Antibody variants against the chloroplast ATP synthase epsilon chain

The target is the chloroplastic ATP synthase epsilon chain from Gunneridae: MTLHLCVLTPNRIVWDSEVEEIILSTNSGQIGVLRNHAPIATAVDIGILRIRLKGQWSTMALMGGLARIGNNKIIILVNDAEKSSDIDPQEARQTLETAEANSRKAEGKRKRIEADLALRRARTRVEVINFIS

The starting antibody Fv, with its heavy and light chains each numbered sequentially, is: VH: EVQLVQSGAEVKKPGASVKVSCKASGYTFTENVMHWVRQAPGQGLEWIGYIFPVFNTATYRRKFQGRVTMTADTSTSTVYMELSSLRSEDTAVYYCARLILTVDELVLDYWGQGTLVTVSS VL: DVQVTQSPSSLSASVGDRVTITCRSSQSLYKSYFGNLLSWYLHKPGKAPQLLIYEASNRFSGVPDRFSGSGSGTDFTLTISSLQPEDFATYYCQQGKYPPFTFGQGTKVEIK

The two are predicted to dock like this:
């Protein structure tokens, strides 16, 4: 009776193993998933995925997608994902500074939407590395 | 019943753009992914990309990057694919197809009827 | 990119024949969560492609028992146990493990 997590992006498998627990950020809030959780079909917003395996937590930045949970299986299909270990902290902080500056300078509806999205993504990457540090 | 109904055939000149629509019904539009696939005359099926309608975000095959844009309108349950800078090689039937994602399934289960796009001078 | 190659490119057969089509992938299509992410489609000119088999061996809803899929890893087979008049079509395999989600070249099944 184990919970199996699979996280996919367009270009790779990011995670494929048995796990003890996840904490998933959805468009309606965070949910914790243990074995024998009731079925869920949800959108996954830009945010943090936390994974507990062998008593230890790992974190991953997710850039939006879909999740399905049921029968002790979790599948998450996202636009992009990065494990905390794959994120360069200096690059992530620099990207955040750039996104913040661009957000302040953005004019017009389209540019503000693009800047807002970039800012949310950059914040999530920094949150992931700070969560672990 | 799941249905994907596409817009009608189009004739375009080289260098123009085309926008094909795919209206979905019979399922929860925002809980599924939509793919686009084409078939040129005498050729096999070629995957173009997919879109997550819930976020209006898409992934494109490298060969189409920069020329294709996919968008979704959740209020009308409609996906659009726009292909720009058309060439004669873009003459094809264009299909939308639903990717169903369940804990047990990851598959293109239902397809639209196809939209013929002809690019001729 | 993951390449999938079908064999044969065409074949001629009579109603009642057993038909076998193979699909070979350049990489394993096995995923511990789903098994083998290989699908088979039937396509007739002027019609939408129709899903026959998903995850290598699972028959889609409404698909007749004469269609079966087998194989694992890199080597897959679609079998039609007794060909019917409506089965003359082009058949495609598709890998669904990684984008680009590539199709085989197709196998045209023609009446003899």
């Amino acid at each position: 009776m184990t919970l199996h997590l699979c996280v996919l992006t367009p270009n790779r498998i990011v995670w494929d193993s048995e796990v003890e627990e996840i904490i998933l950020s959805t468009n309606s809030g965070q949910i914790g998933v243990l074995r024998n959780h009731a079925p869920i079909a949800t959108a996954v917003d830009i945010g943090i995925l936390r994974i507990r395996l062998k008593g230890q937590w790992s974190t991953m930045a997710l850039m939006g997608g879909l999740a399905r949970i049921g029968n002790n299986k979790i599948i998450i299909l996202v636009n992009d994902a990065e494990k905390s270990s794959d994120i360069d902290p200096q690059e992530a902080r620099q990207t955040l500074e750039t996104a913040e500056a661009n957000s302040r300078k953005a004019e017009g509806k389209r540019k503000r939407i693009e800047a807002d999205l970039a800012l949310r993504r950059a914040r999530t990457r920094v949150e992931v590395i700070n969560f672990i540090s | 019943e799941v249905q994907l109904v596409q817009s009608g055939a189009e004739v375009k000149k080289p260098g123009a753009s085309v926008k094909v629509s795919c209206k979905a019904s019979g399922y929860t539009f925002t809980e599924n992914v939509m793919h686009w696939v084409r078939q040129a005359p005498g050729q096999g099926l070629e995957w173009i990309g997919y879109i997550f309608p819930v976020f209006n975000t898409a992934t494109y095959r490298r060969k189409f990057q920069g020329r294709v844009t996919m968008t979704a309108d959740t209020s009308t349950s409609t996906v659009y694919m726009e292909l720009s800078s058309l060439r004669s090689e873009d003459t094809a039937v264009y299909y939308c197809a639903r990717l169903i994602l369940t804990v047990d399934e990851l598959v293109l289960d239902y397809w639209g009827q196809g939209t013929l796009v002809t690019v001729s001078s | 990119d993951v390449q999938v190659t079908q064999s044969p490119s065409s074949l001629s057969a009579s109603v009642g024949d057993r038909v076998t089509i193979t699909c070979r992938s350049s990489q394993s299509l096995y995923k511990s969560y789903f098994g083998n992410l290989l699908s088979w489609y039937l396509h007739k000119p002027g019609k939408a492609p129709q899903l026959l088999i998903y995850e290598a061996s699972n028959r889609f809803s409404g698909v007749p028992d004469r269609f079966s899929g087998s194989g694992s890893g890199t080597d897959f087979t679609l079998t039609i146990s007794s060909l019917q008049p409506e089965d003359f079509a082009t058949y495609y395999c598709q890998q669904g493990k990684y984008p680009p989600f590539t199709f085989g070249q197709g196998t045209k099944v023609e009446i003899k």

All complexes described here are modeled, and the binding outcomes drawn from them are predictions rather than measurements.

Our model estimates that light Y98H leaves binding about the same. In CDR-L3, the tyrosine rests against target I13, and the histidine does likewise. A smaller, more polar ring appears able to cover this hydrophobic side chain equally well. The starting design remains the parent sequence, against which the next variant is compared.

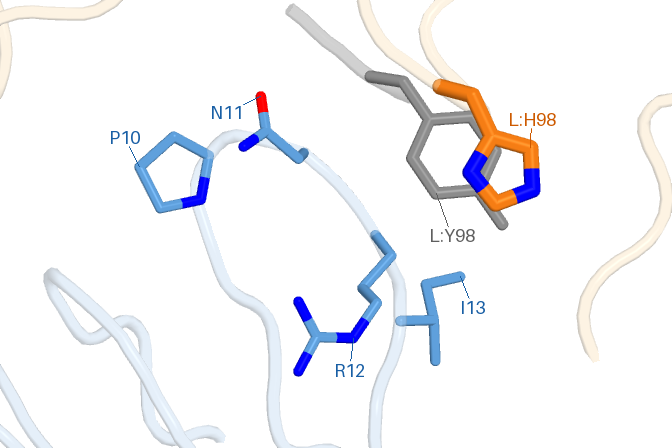
Light Y98H is shown near target P10, N11, R12 and I13, with the old side chain gray, the new one orange and target residues blue. Only one of the repeated predictions is pictured each time, with dashes for its possible hydrogen bonds; some don't hold up in repeat predictions, and the text doesn't count them.

With light K97L, predicted binding improves. The CDR-L3 lysine only grazes target I13, whereas leucine settles against it, and light F34 also gains contact with target L8. A branched hydrocarbon is probably a better neighbor for isoleucine than a flexible chain ending in a charge. This variant becomes the parent sequence.

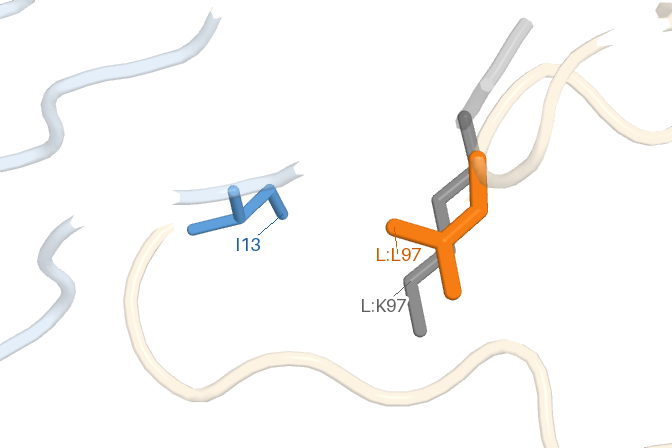
Light K97L is shown beside target I13.

The expectation for heavy E31G is that binding stays essentially unchanged. This CDR-H1 residue hydrogen-bonds to target R68 through its backbone, which glycine can do too. Although glutamate near arginine suggests a salt bridge, the modeled parent has none here, so the side chain probably contributes little. The substitution is not kept.

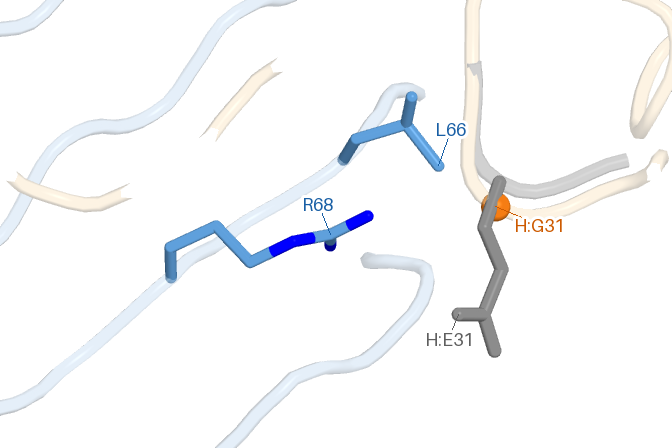
Heavy E31G is shown with target L66 and R68.

If heavy T102V is applied, binding is predicted to fall sharply. The CDR-H3 threonine makes only glancing contact with target R68 and I75, and the variant cannot be placed reliably on the target, so contacts do not explain the loss. Valine has nearly the same shape but lacks the hydroxyl, which might help hold the loop in form. Threonine stays.

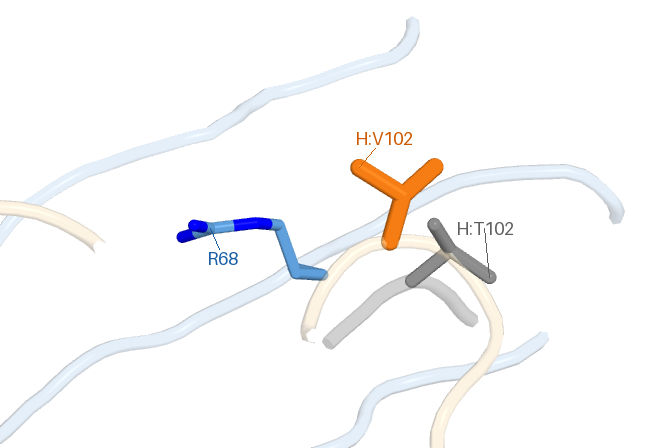
Heavy T102V is laid onto the parent's pose beside target R68.

The light Y33A substitution seems to do little to modeled binding. The CDR-L1 tyrosine lies across target H4, C6, K73, I74 and I75, while alanine has just a backbone hydrogen bond to target K73. Heavy L101 also loses contact with target L66 and I75, and light F34 with target C6. The contacts do not explain this tolerance, a reminder that a broad footprint need not be an essential one. The parent sequence stands.

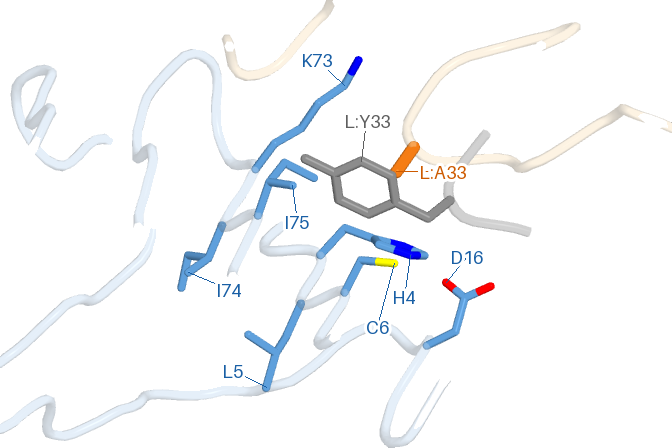
Light Y33A is shown with target H4, C6, D16, K73, I74 and I75.

Our model estimates that heavy L101Y diminishes binding. Both residues at this CDR-H3 position sit against target L66, R68 and I75 and hydrogen-bond to R68 through the backbone. Tyrosine adds a hydrogen bond to the backbone of target A67, while light S32 loses its bond to target H4. The larger ring may fit this strand surface less comfortably, at a cost the new bond does not repay. Leucine is retained.

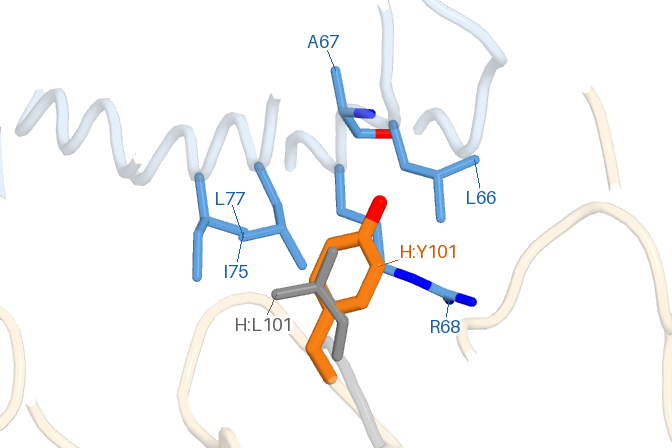
Heavy L101Y is shown among target L66, A67, R68, I75 and L77.

With heavy D104Y, predicted binding suffers badly. The CDR-H3 aspartate forms a salt bridge with target K73, which a bulky, neutral tyrosine cannot reproduce. The variant yields no trustworthy arrangement of the complex, so its contacts are unknown. Lost charge pairing and added bulk are both plausible causes, and aspartate stays.

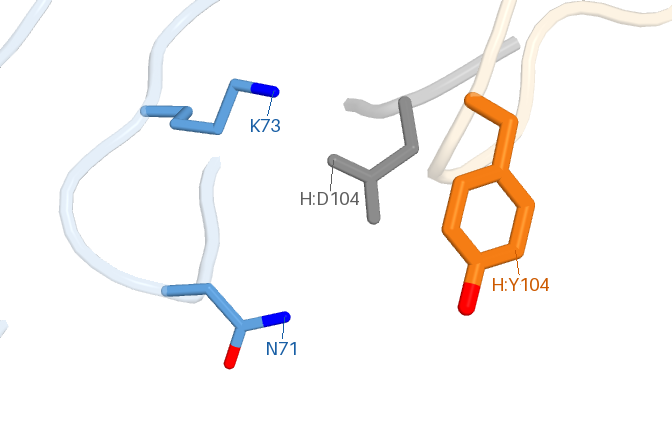
Heavy D104Y is laid onto the parent's pose near target N71 and K73.

The expectation for light K31T is stronger binding. In CDR-L1, lysine and threonine both touch target I13, and light F34 actually loses contact with target C6 and L8, so the contacts offer no clear reason. As at light position 97, an uncharged residue may simply be a better neighbor for target I13. The substitution joins light K97L in the parent sequence.

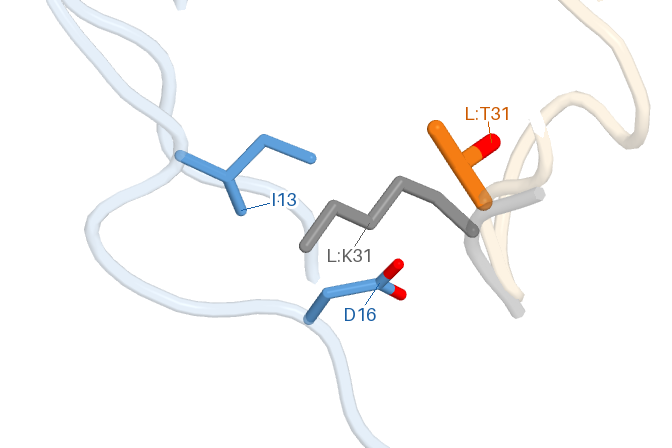
Light K31T is shown with target I13 and D16.

If heavy F52R is introduced, binding is predicted to go down. The CDR-H2 phenylalanine covers target G65, L66, L77, V78 and N79. Arginine hydrogen-bonds to target N79 and the backbone of V78, but keeps close nonpolar contact only with V78. Polar bonds are apparently poor compensation for uncovering the target's leucines, and the variant is set aside.

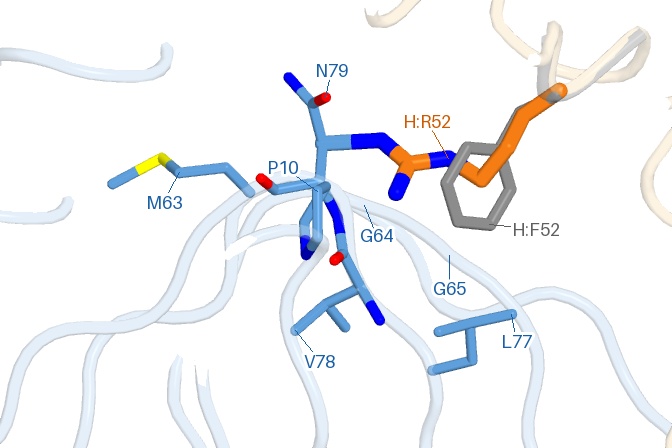
Heavy F52R is shown with target residues including G65, L77, V78 and N79.

The heavy F52N + heavy V103Q combination seems to hurt modeled binding severely. Asparagine only brushes target G65, L66 and N79, where the ring lay snugly. In CDR-H3, glutamine keeps valine's contacts with target G70 and K73 but gives up R68 and I69. Heavy L101 also stops resting against target R68, although heavy E31 gains a salt bridge to it. Reduced hydrophobic cover is a likely cause, but the blame cannot be divided between the substitutions. Neither is kept.

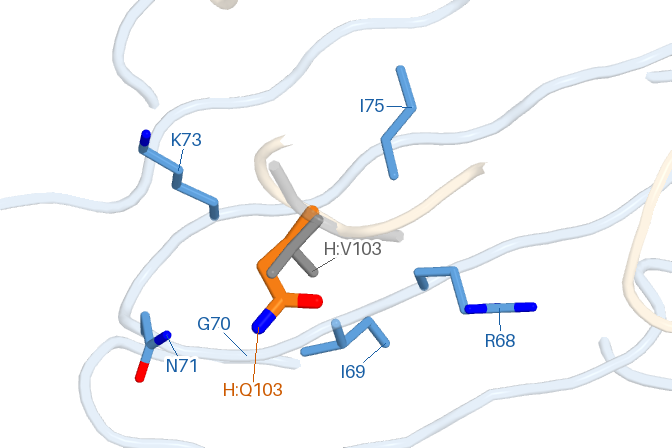
Heavy V103Q is shown with target R68, I69, G70, N71, K73 and I75.

Our model estimates that heavy F55H + heavy L106Y makes little difference to binding. In CDR-H2, histidine preserves the contact with target G64 and G65 and adds a hydrogen bond to the backbone of target V44. In CDR-H3, tyrosine reaches target L8 and L77, whereas leucine scarcely reaches L8. Light P99 loses contact with target N11. The substitutions could each be neutral or could offset one another, and the parent sequence is unchanged.

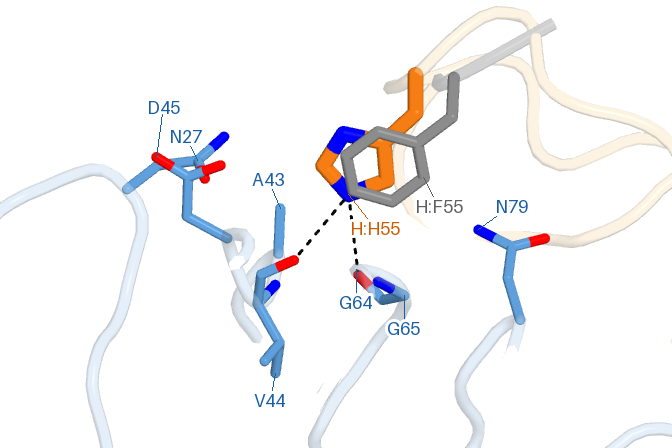
Heavy F55H is shown with target A43, V44, D45, G64 and G65.

With heavy Y50F, predicted binding is largely unaffected. Either CDR-H2 ring leans on target P10, which suggests that the hydroxyl is dispensable for this familiar pairing of an aromatic ring with proline. Heavy F55 picks up contact with target A43 and V44, without evident benefit. Tyrosine remains.

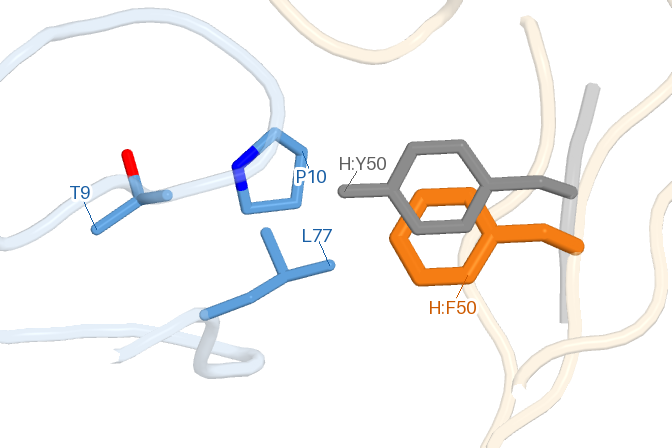
Heavy Y50F is shown with target T9, P10 and L77.

The expectation for heavy T30F is that binding holds roughly steady. Threonine and phenylalanine at this CDR-H1 position both merely skim target L66. Extra hydrophobic surface generally helps when it is buried, and here the ring appears to find little to cover. It is not carried forward.

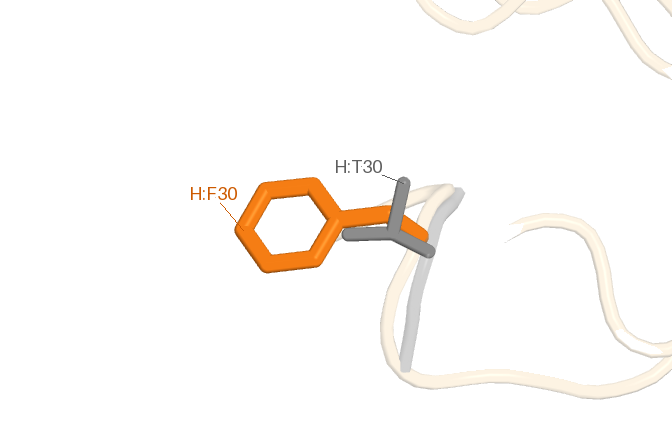
Heavy T30F is shown with no target residue close enough to be drawn.

If light Y33S is applied, binding is predicted to stay about flat. Serine gives up most of the ring's broad contact but still touches target C6, hydrogen-bonds to target H4 and D16, and bonds through its backbone to target K73. Elsewhere, light S32 gains a hydrogen bond to target D16, heavy F55 meets target V44 and heavy V103 meets target I75, while light T31 leaves target I13. Together with the alanine variant, this suggests that the ring is optional, though the parent sequence keeps it.

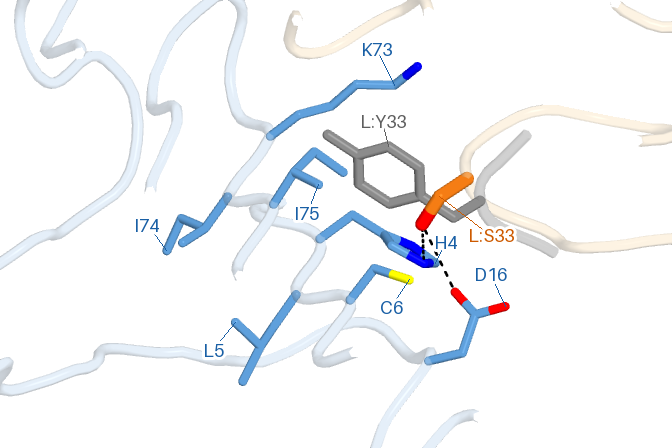
Light Y33S is shown with target H4, C6, D16, K73, I74 and I75.

The heavy F52N + heavy D104N combination seems to hurt modeled binding. Heavy N52 again makes only faint contact with target G65, L66 and N79, and heavy N104 replaces the salt bridge to target K73 with a hydrogen bond. Either change could contribute. The loss is smaller than with heavy F52N + heavy V103Q, which hints that, alongside heavy N52, neutralizing the aspartate costs less than replacing the valine with glutamine. The parent sequence stands.

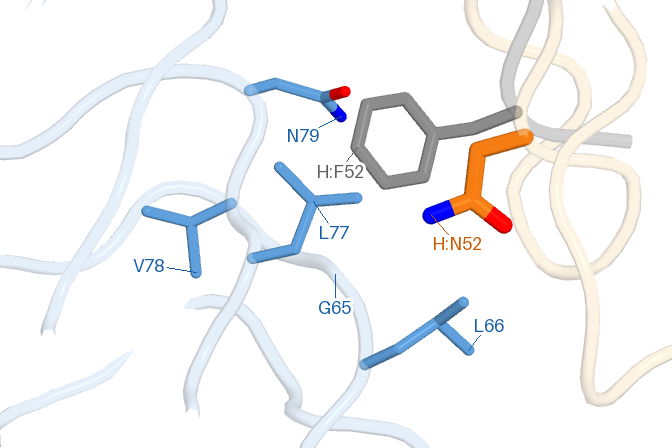
Heavy F52N is shown with target G65, L66, L77, V78 and N79.

Our model estimates that heavy F55Y does not appreciably change binding. Tyrosine lies over target G64 and G65 as phenylalanine does, adds contact with target V44, and hydrogen-bonds to target N27 and the backbone of V44 and D45. Light P99 loses contact with target N11. The new hydrogen bonds may do little more than replace those the same groups make with water. Phenylalanine stays.

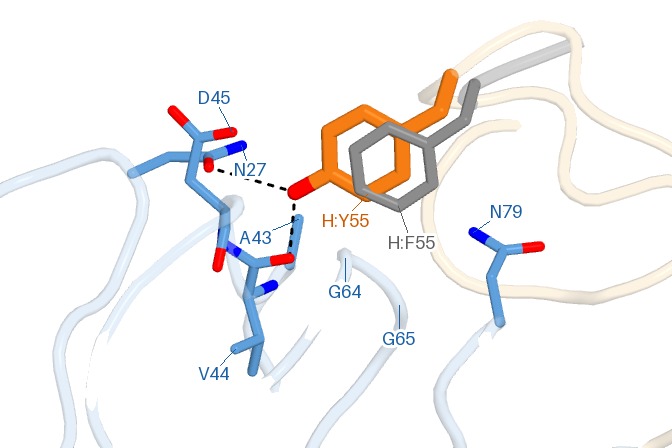
Heavy F55Y is shown with target N27, V44, D45, G64 and G65.

With light F34L + light P99A, predicted binding improves. In CDR-L1, leucine keeps the phenylalanine's contact with target I75. In CDR-L3, alanine lets go of target N11 but stays against target P10 and forms a backbone-to-backbone hydrogen bond with it. Heavy F55 gains target A43 and V44 as neighbors, and light Y98 gains target N11. Meanwhile, heavy L101 parts from target L77, heavy V103 from target K73 and light T31 from target I13. Alanine has the amide hydrogen that proline lacks, making the new bond an attractive explanation, but neither substitution is tested alone. Both are carried forward.

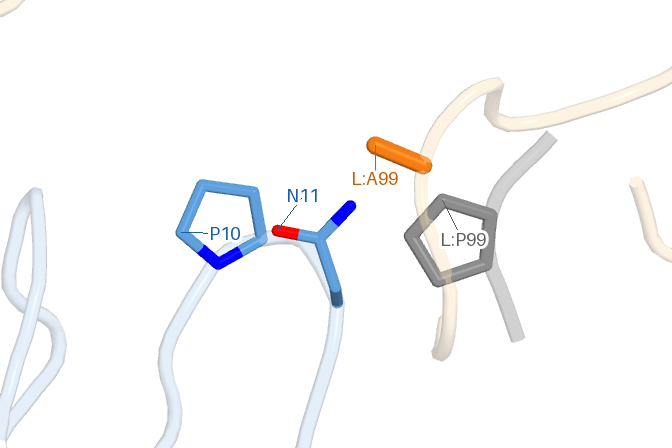
Light P99A is shown with target P10 and N11.

The best design overall carries light K31T + light F34L + light K97L + light P99A. It is predicted to bind far better than the starting design, and its interface is modeled with confidence. Its sequence is: VH: EVQLVQSGAEVKKPGASVKVSCKASGYTFTENVMHWVRQAPGQGLEWIGYIFPVFNTATYRRKFQGRVTMTADTSTSTVYMELSSLRSEDTAVYYCARLILTVDELVLDYWGQGTLVTVSS VL: DVQVTQSPSSLSASVGDRVTITCRSSQSLYTSYLGNLLSWYLHKPGKAPQLLIYEASNRFSGVPDRFSGSGSGTDFTLTISSLQPEDFATYYCQQGLYAPFTFGQGTKVEIK

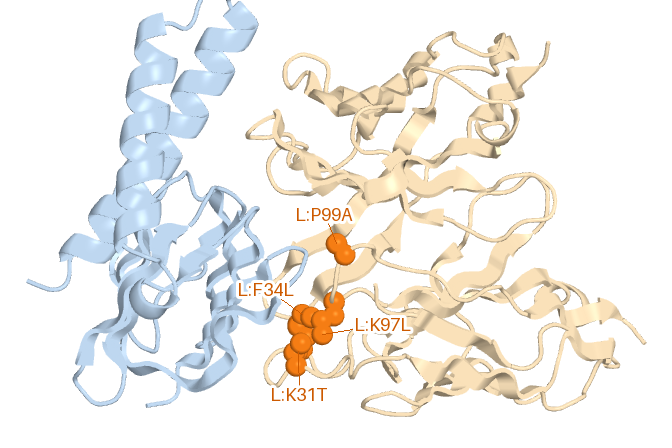
The final complex is shown with the target pale blue, the binder pale orange and the side chains that differ from the start as orange spheres.

For this target, the predictions favor a binder that covers the hydrophobic strand surface with well-fitted nonpolar side chains. The heavy chain appears to carry much of the interface, with F52 over target L66 and L77, L101 against target L66, R68 and I75, and an acidic D104 paired with target K73. They also favor keeping threonine at heavy 102 despite its slight contact, and probably valine at heavy 103, although that evidence comes from a double substitution.

On the light chain, the predictions favor uncharged residues over lysine near target I13, namely leucine at 97 and threonine at 31. Light L34 beside target I75 and light A99 beside target P10 are favored as a pair. There is more freedom at heavy 30 and 31 and light 33, and the alternative rings tried at heavy 50, heavy 55 and light 98 are tolerated. The changes to avoid are a polar or charged replacement for heavy F52, a bulky tyrosine at heavy 101 or 104, and valine at heavy 102. Extra side-chain hydrogen bonds bring no predicted gain in these variants, so they are a poor reason to give up a good hydrophobic fit.